# Shaping a nanobody against CutA

The target was the divalent-cation tolerance protein CutA from Verrucomicrobiota: MKADLYIGFTTCETEQDAISLIDKLLEKSLIACGQIDGPILSKYSWGGEIKSEKEWRIILKFKISAKSEVLNIILIQHKYENPEWLCLPAESTKEYAAWVNQTTQEG

The starting nanobody was: EVQLVESGGGLVQPGRSLTLSCAASGFTFDDYKSGWYRQAPGKQRELVAAIVGWWTAYIDSVRGRFTISRDNAKNSIYLQMNSLRPEDTALYYCARSIGKGPRKSKPLYWGQGTQVTVSS

Structure prediction before any mutation:
């Protein structure tokens, strides 16, 4: 069974970086929606230490065919050396999926 | 000592091709984000192409014309530049991040640059 759309996740060091990334993706009609949640607390293990950092989480909604182009923008614009990129297939209502496809022009 | 050495630049006519090379010593290109930047006279340096693992990315003005690649055995990255245009004229640098964490970027290591001039 095919997914109706994708949800993408990444995090940024500052709210302004998150806003700028979303703005670029919207400008190129690659996403229907970008949401910022934050600040969030990120804890992770690195170099034998537990790190604790404040970040801003980005949640993106986009059509299946846009995945490669969205990743291109992430890799060019994201300031992190190895940014989080998680992409999940999602089931949606017919009406919401139609809106996602219609608003991004190539669907 | 950490070094990046670019080569392959030159003067070419519009529509021709060039291959730029960047050899590293003192570190490896493996998992770190690396890329090619360019700086035209009077402009700021801009990222042109990036490679992270096996993922590649490009700015719009070069997509379909330029290809970045990495050869781990030679500890080198390359930029194949096809269908060159006068606006591609710039000093080209290879660079990689020197960050030690997966989440944050640090200042880049830079090479000395190699000049690409596209004119008739």
């Amino acid at each position: 069974m095919k997914a109706d759309l994708y949800i993408g996740f990444t995090t940024c060091e500052t709210e302004q970086d998150a806003i700028s990334l979303i703005d670029k993706l919207l400008e190129k009609s690659l996403i229907a929606c970008g949401q910022i949640d934050g600040p969030i607390l990120s804890k992770y293990s690195w170099g034998g230490e537990i790190k604790s950092e404040k970040e801003w989480r980005i949640i993106l909604k986009f059509k299946i065919s846009a995945k490669s182009e969205v990743l291109n923008i992430i890799l060019i614009q994201h300031k992190y050396e190895n940014p989080e990129w998680l992409c999940l297939p999602a089931e949606s209502t017919k009406e919401y999926a139609a809106w996602v496809n219609q608003t991004t022009q190539e669907g | 000592e950490v070094q990046l050495v670019e080569s392959g630049g030159g003067l070419v006519q519009p529509g021709r091709s060039l291959t730029l090379s960047c050899a590293a010593s003192g570190f490896t290109f493996d998992d770190y984000k690396s890329g090619w930047y360019r700086q035209a006279p009077g402009k700021q340096r801009e990222l042109v192409a990036a490679i992270v693992g096996w993922w590649t990315a490009y700015i719009d003005s070069v997509r379909g014309r330029f290809t970045i690649s990495r050869d781990n055995a030679k500890n080198s990255i390359y930029l194949q530049m096809n269908s060159l245009r006068p606006e591609d004229t710039a000093l080209y640098y290879c660079a990689r991040s020197i960050g030690k964490g997966p989440r944050k970027s640090k200042p880049l290591y830079w090479g000395q640059g190699t000049q690409v001039t596209v004119s008739s």

Numbering runs sequentially along each chain, without an antibody scheme. All structures and binding effects here were inferred by computation, and none was measured.

The site had two parts. On a target helix, L71, N72, L75 and I76 met the nanobody's CDR2, while framework residues D60 and R63 formed salt bridges with target K28 and E69. CDR3 lay against the target loop around E81 and reached a neighbouring surface carrying aromatic Y44 and acidic E13, E53 and E55.

## CDR3 and the edge of CDR2

The first round tried K100->L in CDR3, and my reading of the prediction was that binding stayed unchanged. Lysine had only grazed target W46, whereas leucine rested against it and added a hydrogen bond through its backbone. Leucine is a natural partner for an indole ring, but the closer contact brought no evident benefit, and the starting sequence remained the working design.

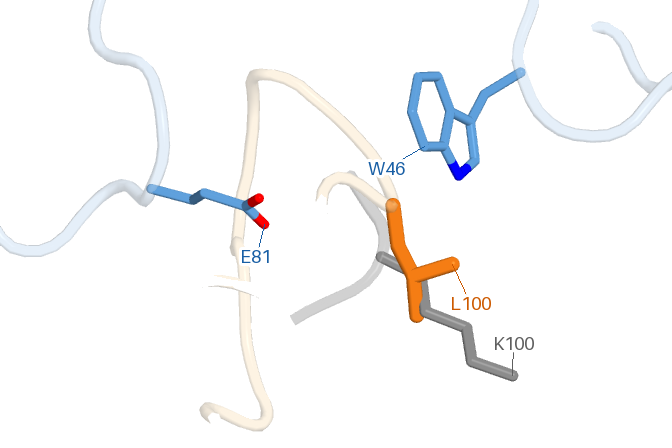
K100->L beside target W46 and E81, with the old side chain gray, the new one orange and target residues blue. Dashes in these pictures mark polar contacts in a single prediction; the text goes by what most predictions agree on, which may be fewer bonds.

Next came T56->G in CDR2 with S97->Y in CDR3, and the computed outcome was flat for binding. Position 56 stayed at the fringe of target N72. Tyrosine gave up serine's hydrogen bond and packing with target E81, while binder Y32 and K33 settled against target N82 and E81, respectively. Those changes may have cancelled, and neither replacement was kept.

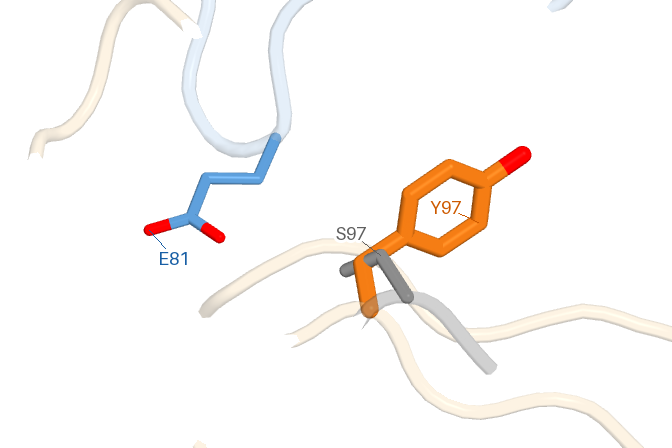
S97->Y beside target E81.

Round three combined Y58->F in CDR2 with R103->D and K104->T in CDR3, and predicted affinity worsened. Originally, the Y58 backbone had bonded to target N72, while R103 and K104 formed salt bridges with target E55 and E13. The variant could not be placed reliably, so there were no new contacts to read. Removing two positive charges and adding a negative one beside an acidic surface was a plausible cause. All three were dropped.

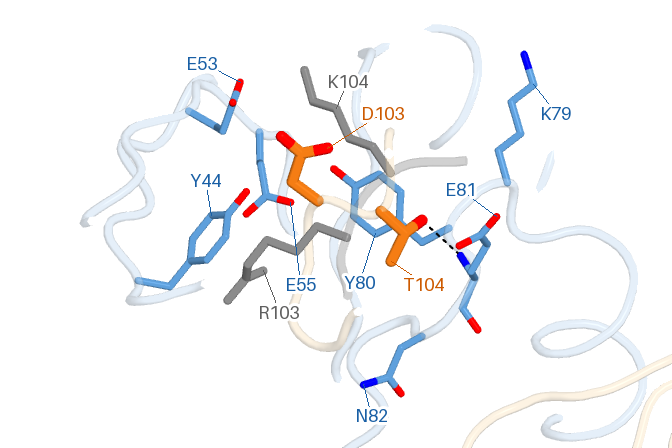
R103->D and K104->T near target Y44, E53, E55 and Y80.

The CDR3 variant P102->A was predicted to perform on par with the working design. Proline had brushed several target residues, including Y44 and W46, and alanine kept only light contact with target Y80, N82 and P83. The ring apparently contributed little at this stage, though proline stayed.

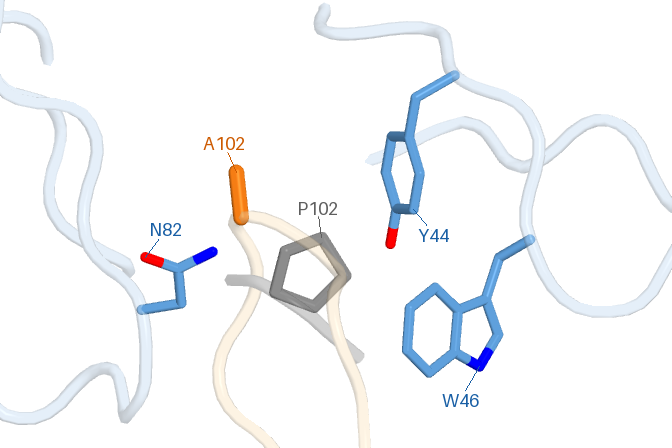
P102->A near target Y44, W46 and N82.

Round five made G101->A, one position earlier, and the model suggested stronger binding. Glycine had scarcely reached target W46 and E81. Alanine packed against W46, and its backbone formed hydrogen bonds with target E81 and the N82 backbone. Binder K100 also gained a backbone bond to E81, while S97 lost its hydrogen bond there. The methyl group probably both filled space and restrained the loop. A101 entered the working design.

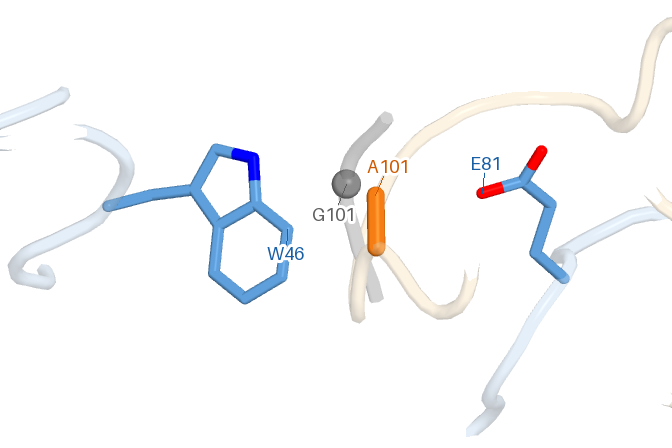
G101->A beside target W46 and E81.

For K106->R, farther along CDR3, the computed outcome was positive for binding. Lysine had simply leaned on target E81, whereas arginine formed a salt bridge with it. Since the charge was unchanged, the gain probably came from the reach and shape of the guanidinium group, which pairs well with a carboxylate. R106 was carried forward.

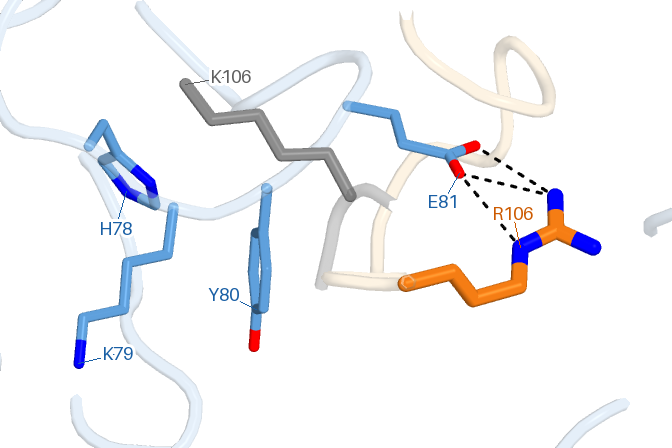
K106->R beside target H78, K79, Y80 and E81.

## CDR3 between the aromatic and acidic residues

Round seven paired S97->A with K100->N, and modelled affinity fell. Position 97 still touched target E81, but the backbone hydrogen bond from position 100 moved from E81 to target N82. Binder I98 picked up a bond to E81, while K33 and S105 lost theirs to target H78 and E13. The loop seemed to have shifted unfavourably, although this round could not separate the two replacements. Both were discarded.

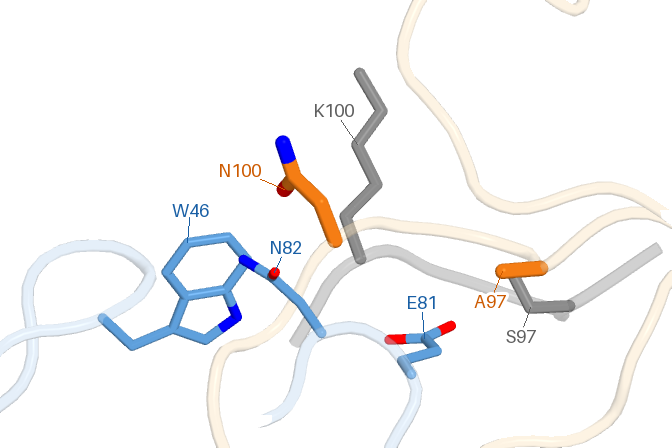
S97->A and K100->N near target W46, E81 and N82.

The variant carrying S97->N, R103->V and K104->Y was predicted to perform far worse than the working design. Asparagine preserved the packing against target E81. Valine still met target Y44, E55 and Y80 but could not replace arginine's salt bridge to E55. Tyrosine lost the backbone pairing that K104 had made with target E81 and only skimmed the surface. Lost charge and a disturbed backbone may both have mattered, and the set was rejected.

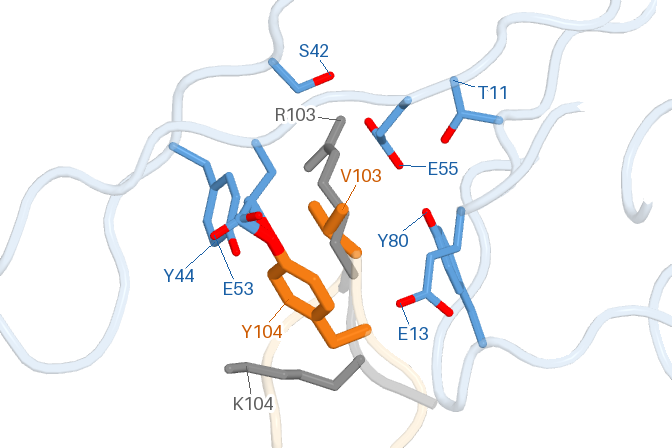
R103->V and K104->Y near target E13, Y44, E55 and Y80.

Round nine tested K100->N alone, and I read the prediction as weaker binding. Its backbone bond again moved from target E81 to N82, and binder R106 lost its salt bridge to E81. This replacement was therefore unfavourable even without S97->A. Leucine had been tolerated in the starting design, so altered loop geometry seemed a likelier cause than lost charge. Lysine stayed.

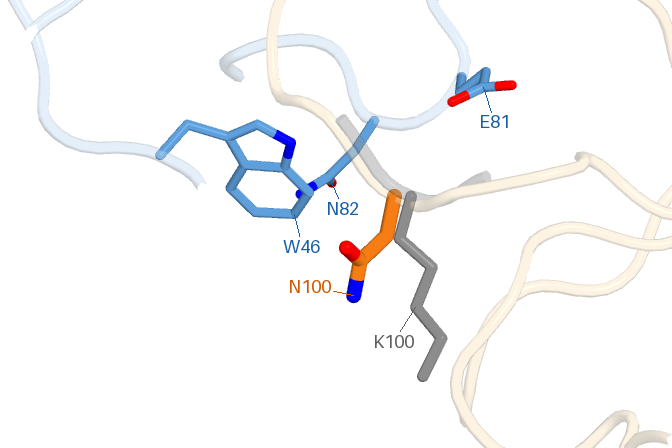
K100->N near target W46, E81 and N82.

With R103->P and K104->A together, the computed outcome was strongly negative for binding. Proline still lay against target Y44 and Y80, but the salt bridge to target E55 disappeared. Alanine retained the backbone pairing with target E81, yet binder A101 lost both its hydrogen bonds. Proline's constrained backbone may have compounded the loss of charge. The working design stood.

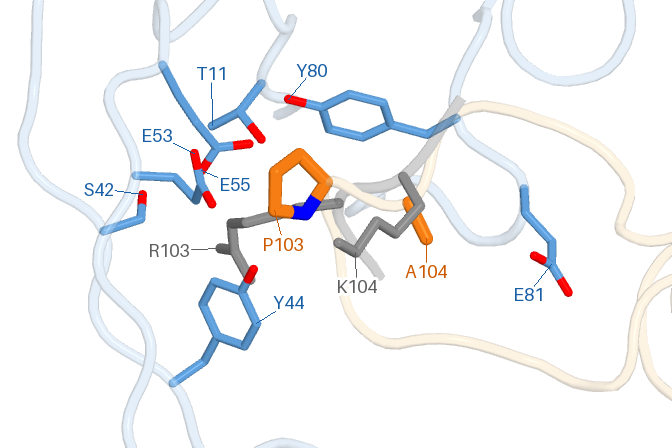
R103->P and K104->A near target Y44, E55, Y80 and E81.

## The helix and the acidic surface

Round eleven brought K33->L in CDR1 together with R103->K and P107->K in CDR3, and predicted affinity improved. Leucine gave up hydrogen bonds to the target backbone at L75 and H78. K103 preserved arginine's packing and bridged to target E84 as well as E55, while position 107 made no lasting contact before or after. Binder R106 traded its E81 salt bridge for bonds to the target backbone at H78 and K79, perhaps using room vacated by K33. All three replacements were kept, though none could be credited individually.

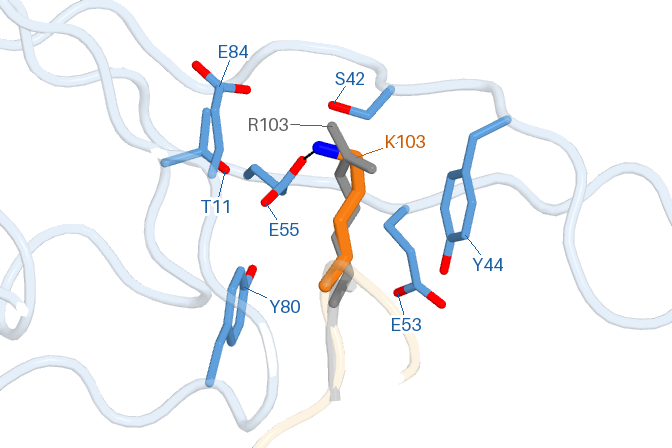
R103->K among target S42, Y44, E55, Y80 and E84.

The variant with V52->I in CDR2 and S105->R in CDR3 was expected to bind better than the working design. Isoleucine kept valine's contact with target L75 and also reached N82. Where serine had made a hydrogen bond to target E13, arginine formed salt bridges with E13 and D17 and lay along target K79. On the helix, binder A50 gained packing against L75, and W55 bonded to the L71 backbone. Fuller packing and better charge pairing could each have helped, and both replacements were adopted.

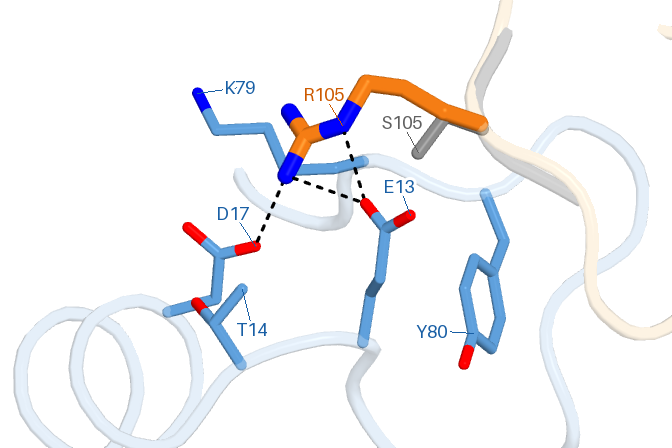
S105->R near target E13, D17 and K79.

## The middle of CDR3

Round thirteen made the reversion A101->G, and the model pointed to weaker binding. Glycine kept the backbone bond to target E81 but lost the packing against W46, and binder A50 and W55 lost contacts on the helix. This agreed with round five, again suggesting that the methyl group helped seat the loop. Alanine was retained.

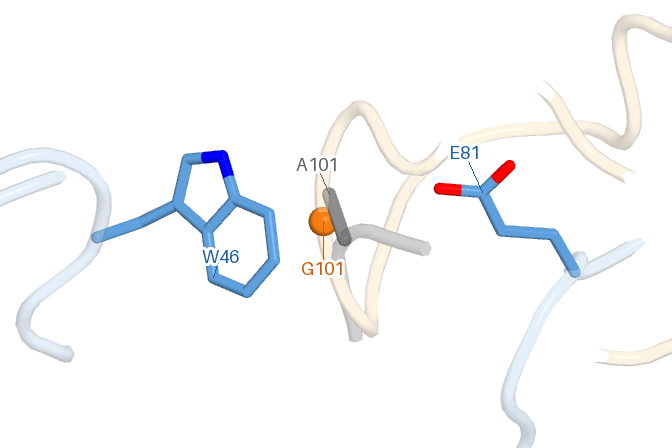
A101->G beside target W46 and E81.

For K100->Y with P102->N, the computed effect on binding was strongly negative. Tyrosine still touched target W46 but lost the backbone bond to E81. Proline had by now settled against target Y44 and W46, and asparagine exchanged that packing for a hydrogen bond to target N82. A polar amide probably suited those rings poorly, although the bulky tyrosine may have shared the blame. Neither was kept.

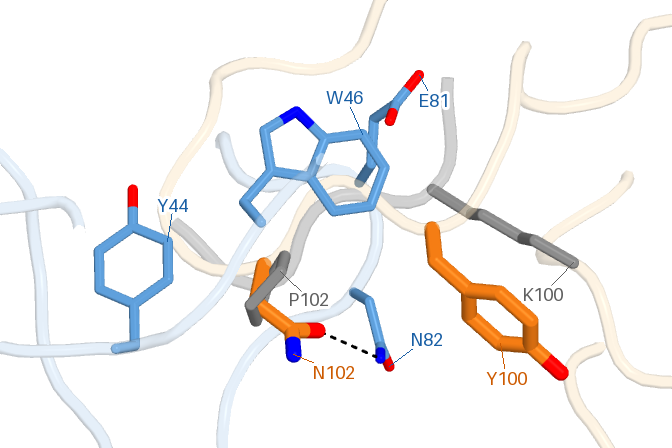
K100->Y and P102->N near target Y44, W46, E81 and N82.

Round fifteen reversed a charge with K104->E, and predicted affinity was maintained. A salt bridge with target E53 gave way to two neighbouring negative charges, while the backbone pairing and packing with target E81 survived. The E81 contacts apparently mattered more than the charge. The working design kept lysine.

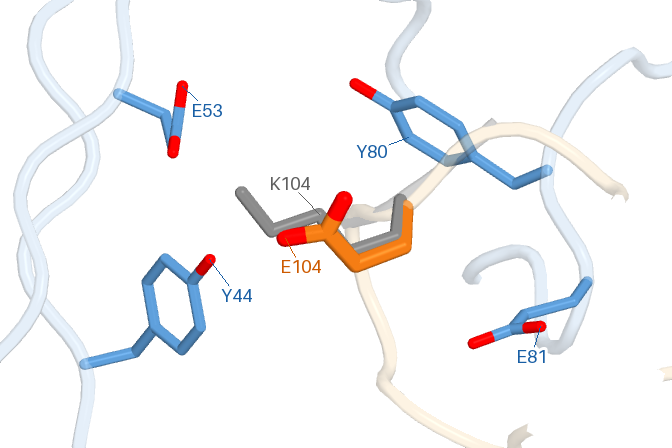
K104->E near target E53 and E81.

The K104->S variant was modelled as binding on par with the working design. Serine also lost the salt bridge to target E53 and preserved the E81 contacts, and it was not adopted. This tolerance pointed toward position 103 as the likelier source of the earlier losses when both were replaced, although those rounds used different backgrounds.

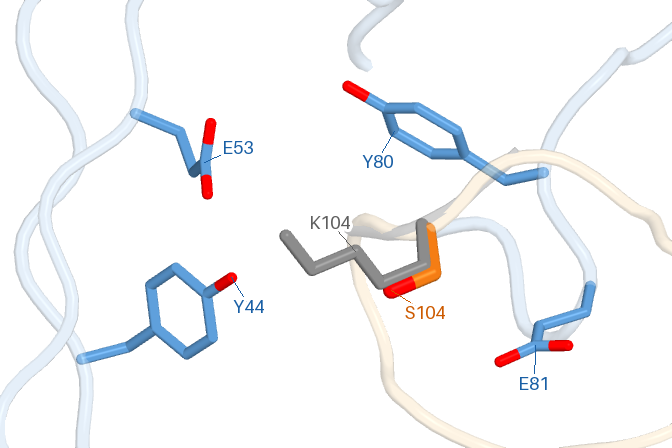
K104->S near target E53 and E81.

## The whole interface

The best design came from round twelve and carried K33->L, V52->I, G101->A, R103->K, S105->R, K106->R and P107->K. It was predicted to bind far better than the start, with a confidently modelled interface.

Its sequence was: EVQLVESGGGLVQPGRSLTLSCAASGFTFDDYLSGWYRQAPGKQRELVAAIIGWWTAYIDSVRGRFTISRDNAKNSIYLQMNSLRPEDTALYYCARSIGKAPKKRRKLYWGQGTQVTVSS

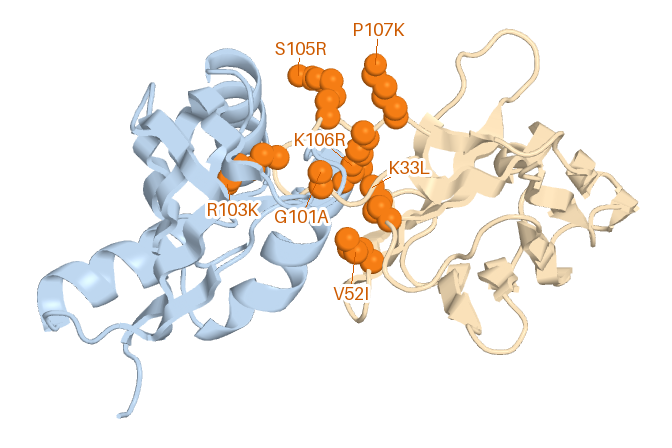
The final complex, with the target pale blue, the binder pale orange and side chains that differ from the start as orange spheres.

The predictions favoured a binder that covered target L71, L75 and I76 with hydrophobic side chains, here L47, A50, I52, W54, W55, A57 and I59, flanked by the D60 and R63 salt bridges. Most of these were never varied, so their roles were inferred from contacts alone.

In CDR3, the predictions favoured alanine over glycine at 101 against target W46, a long positive side chain at 103 toward target E55, and arginine at 106 along the target loop. Arginine at 105, introduced together with I52, suited target E13 and D17. Backbone hydrogen bonds from binder positions 99, 100, 101 and 104 converged on target E81, and the side chain at 104 could vary while its bond held. The changes to avoid were asparagine at 100, tyrosine at 100 combined with asparagine at 102, and combinations that removed the positive charge at 103.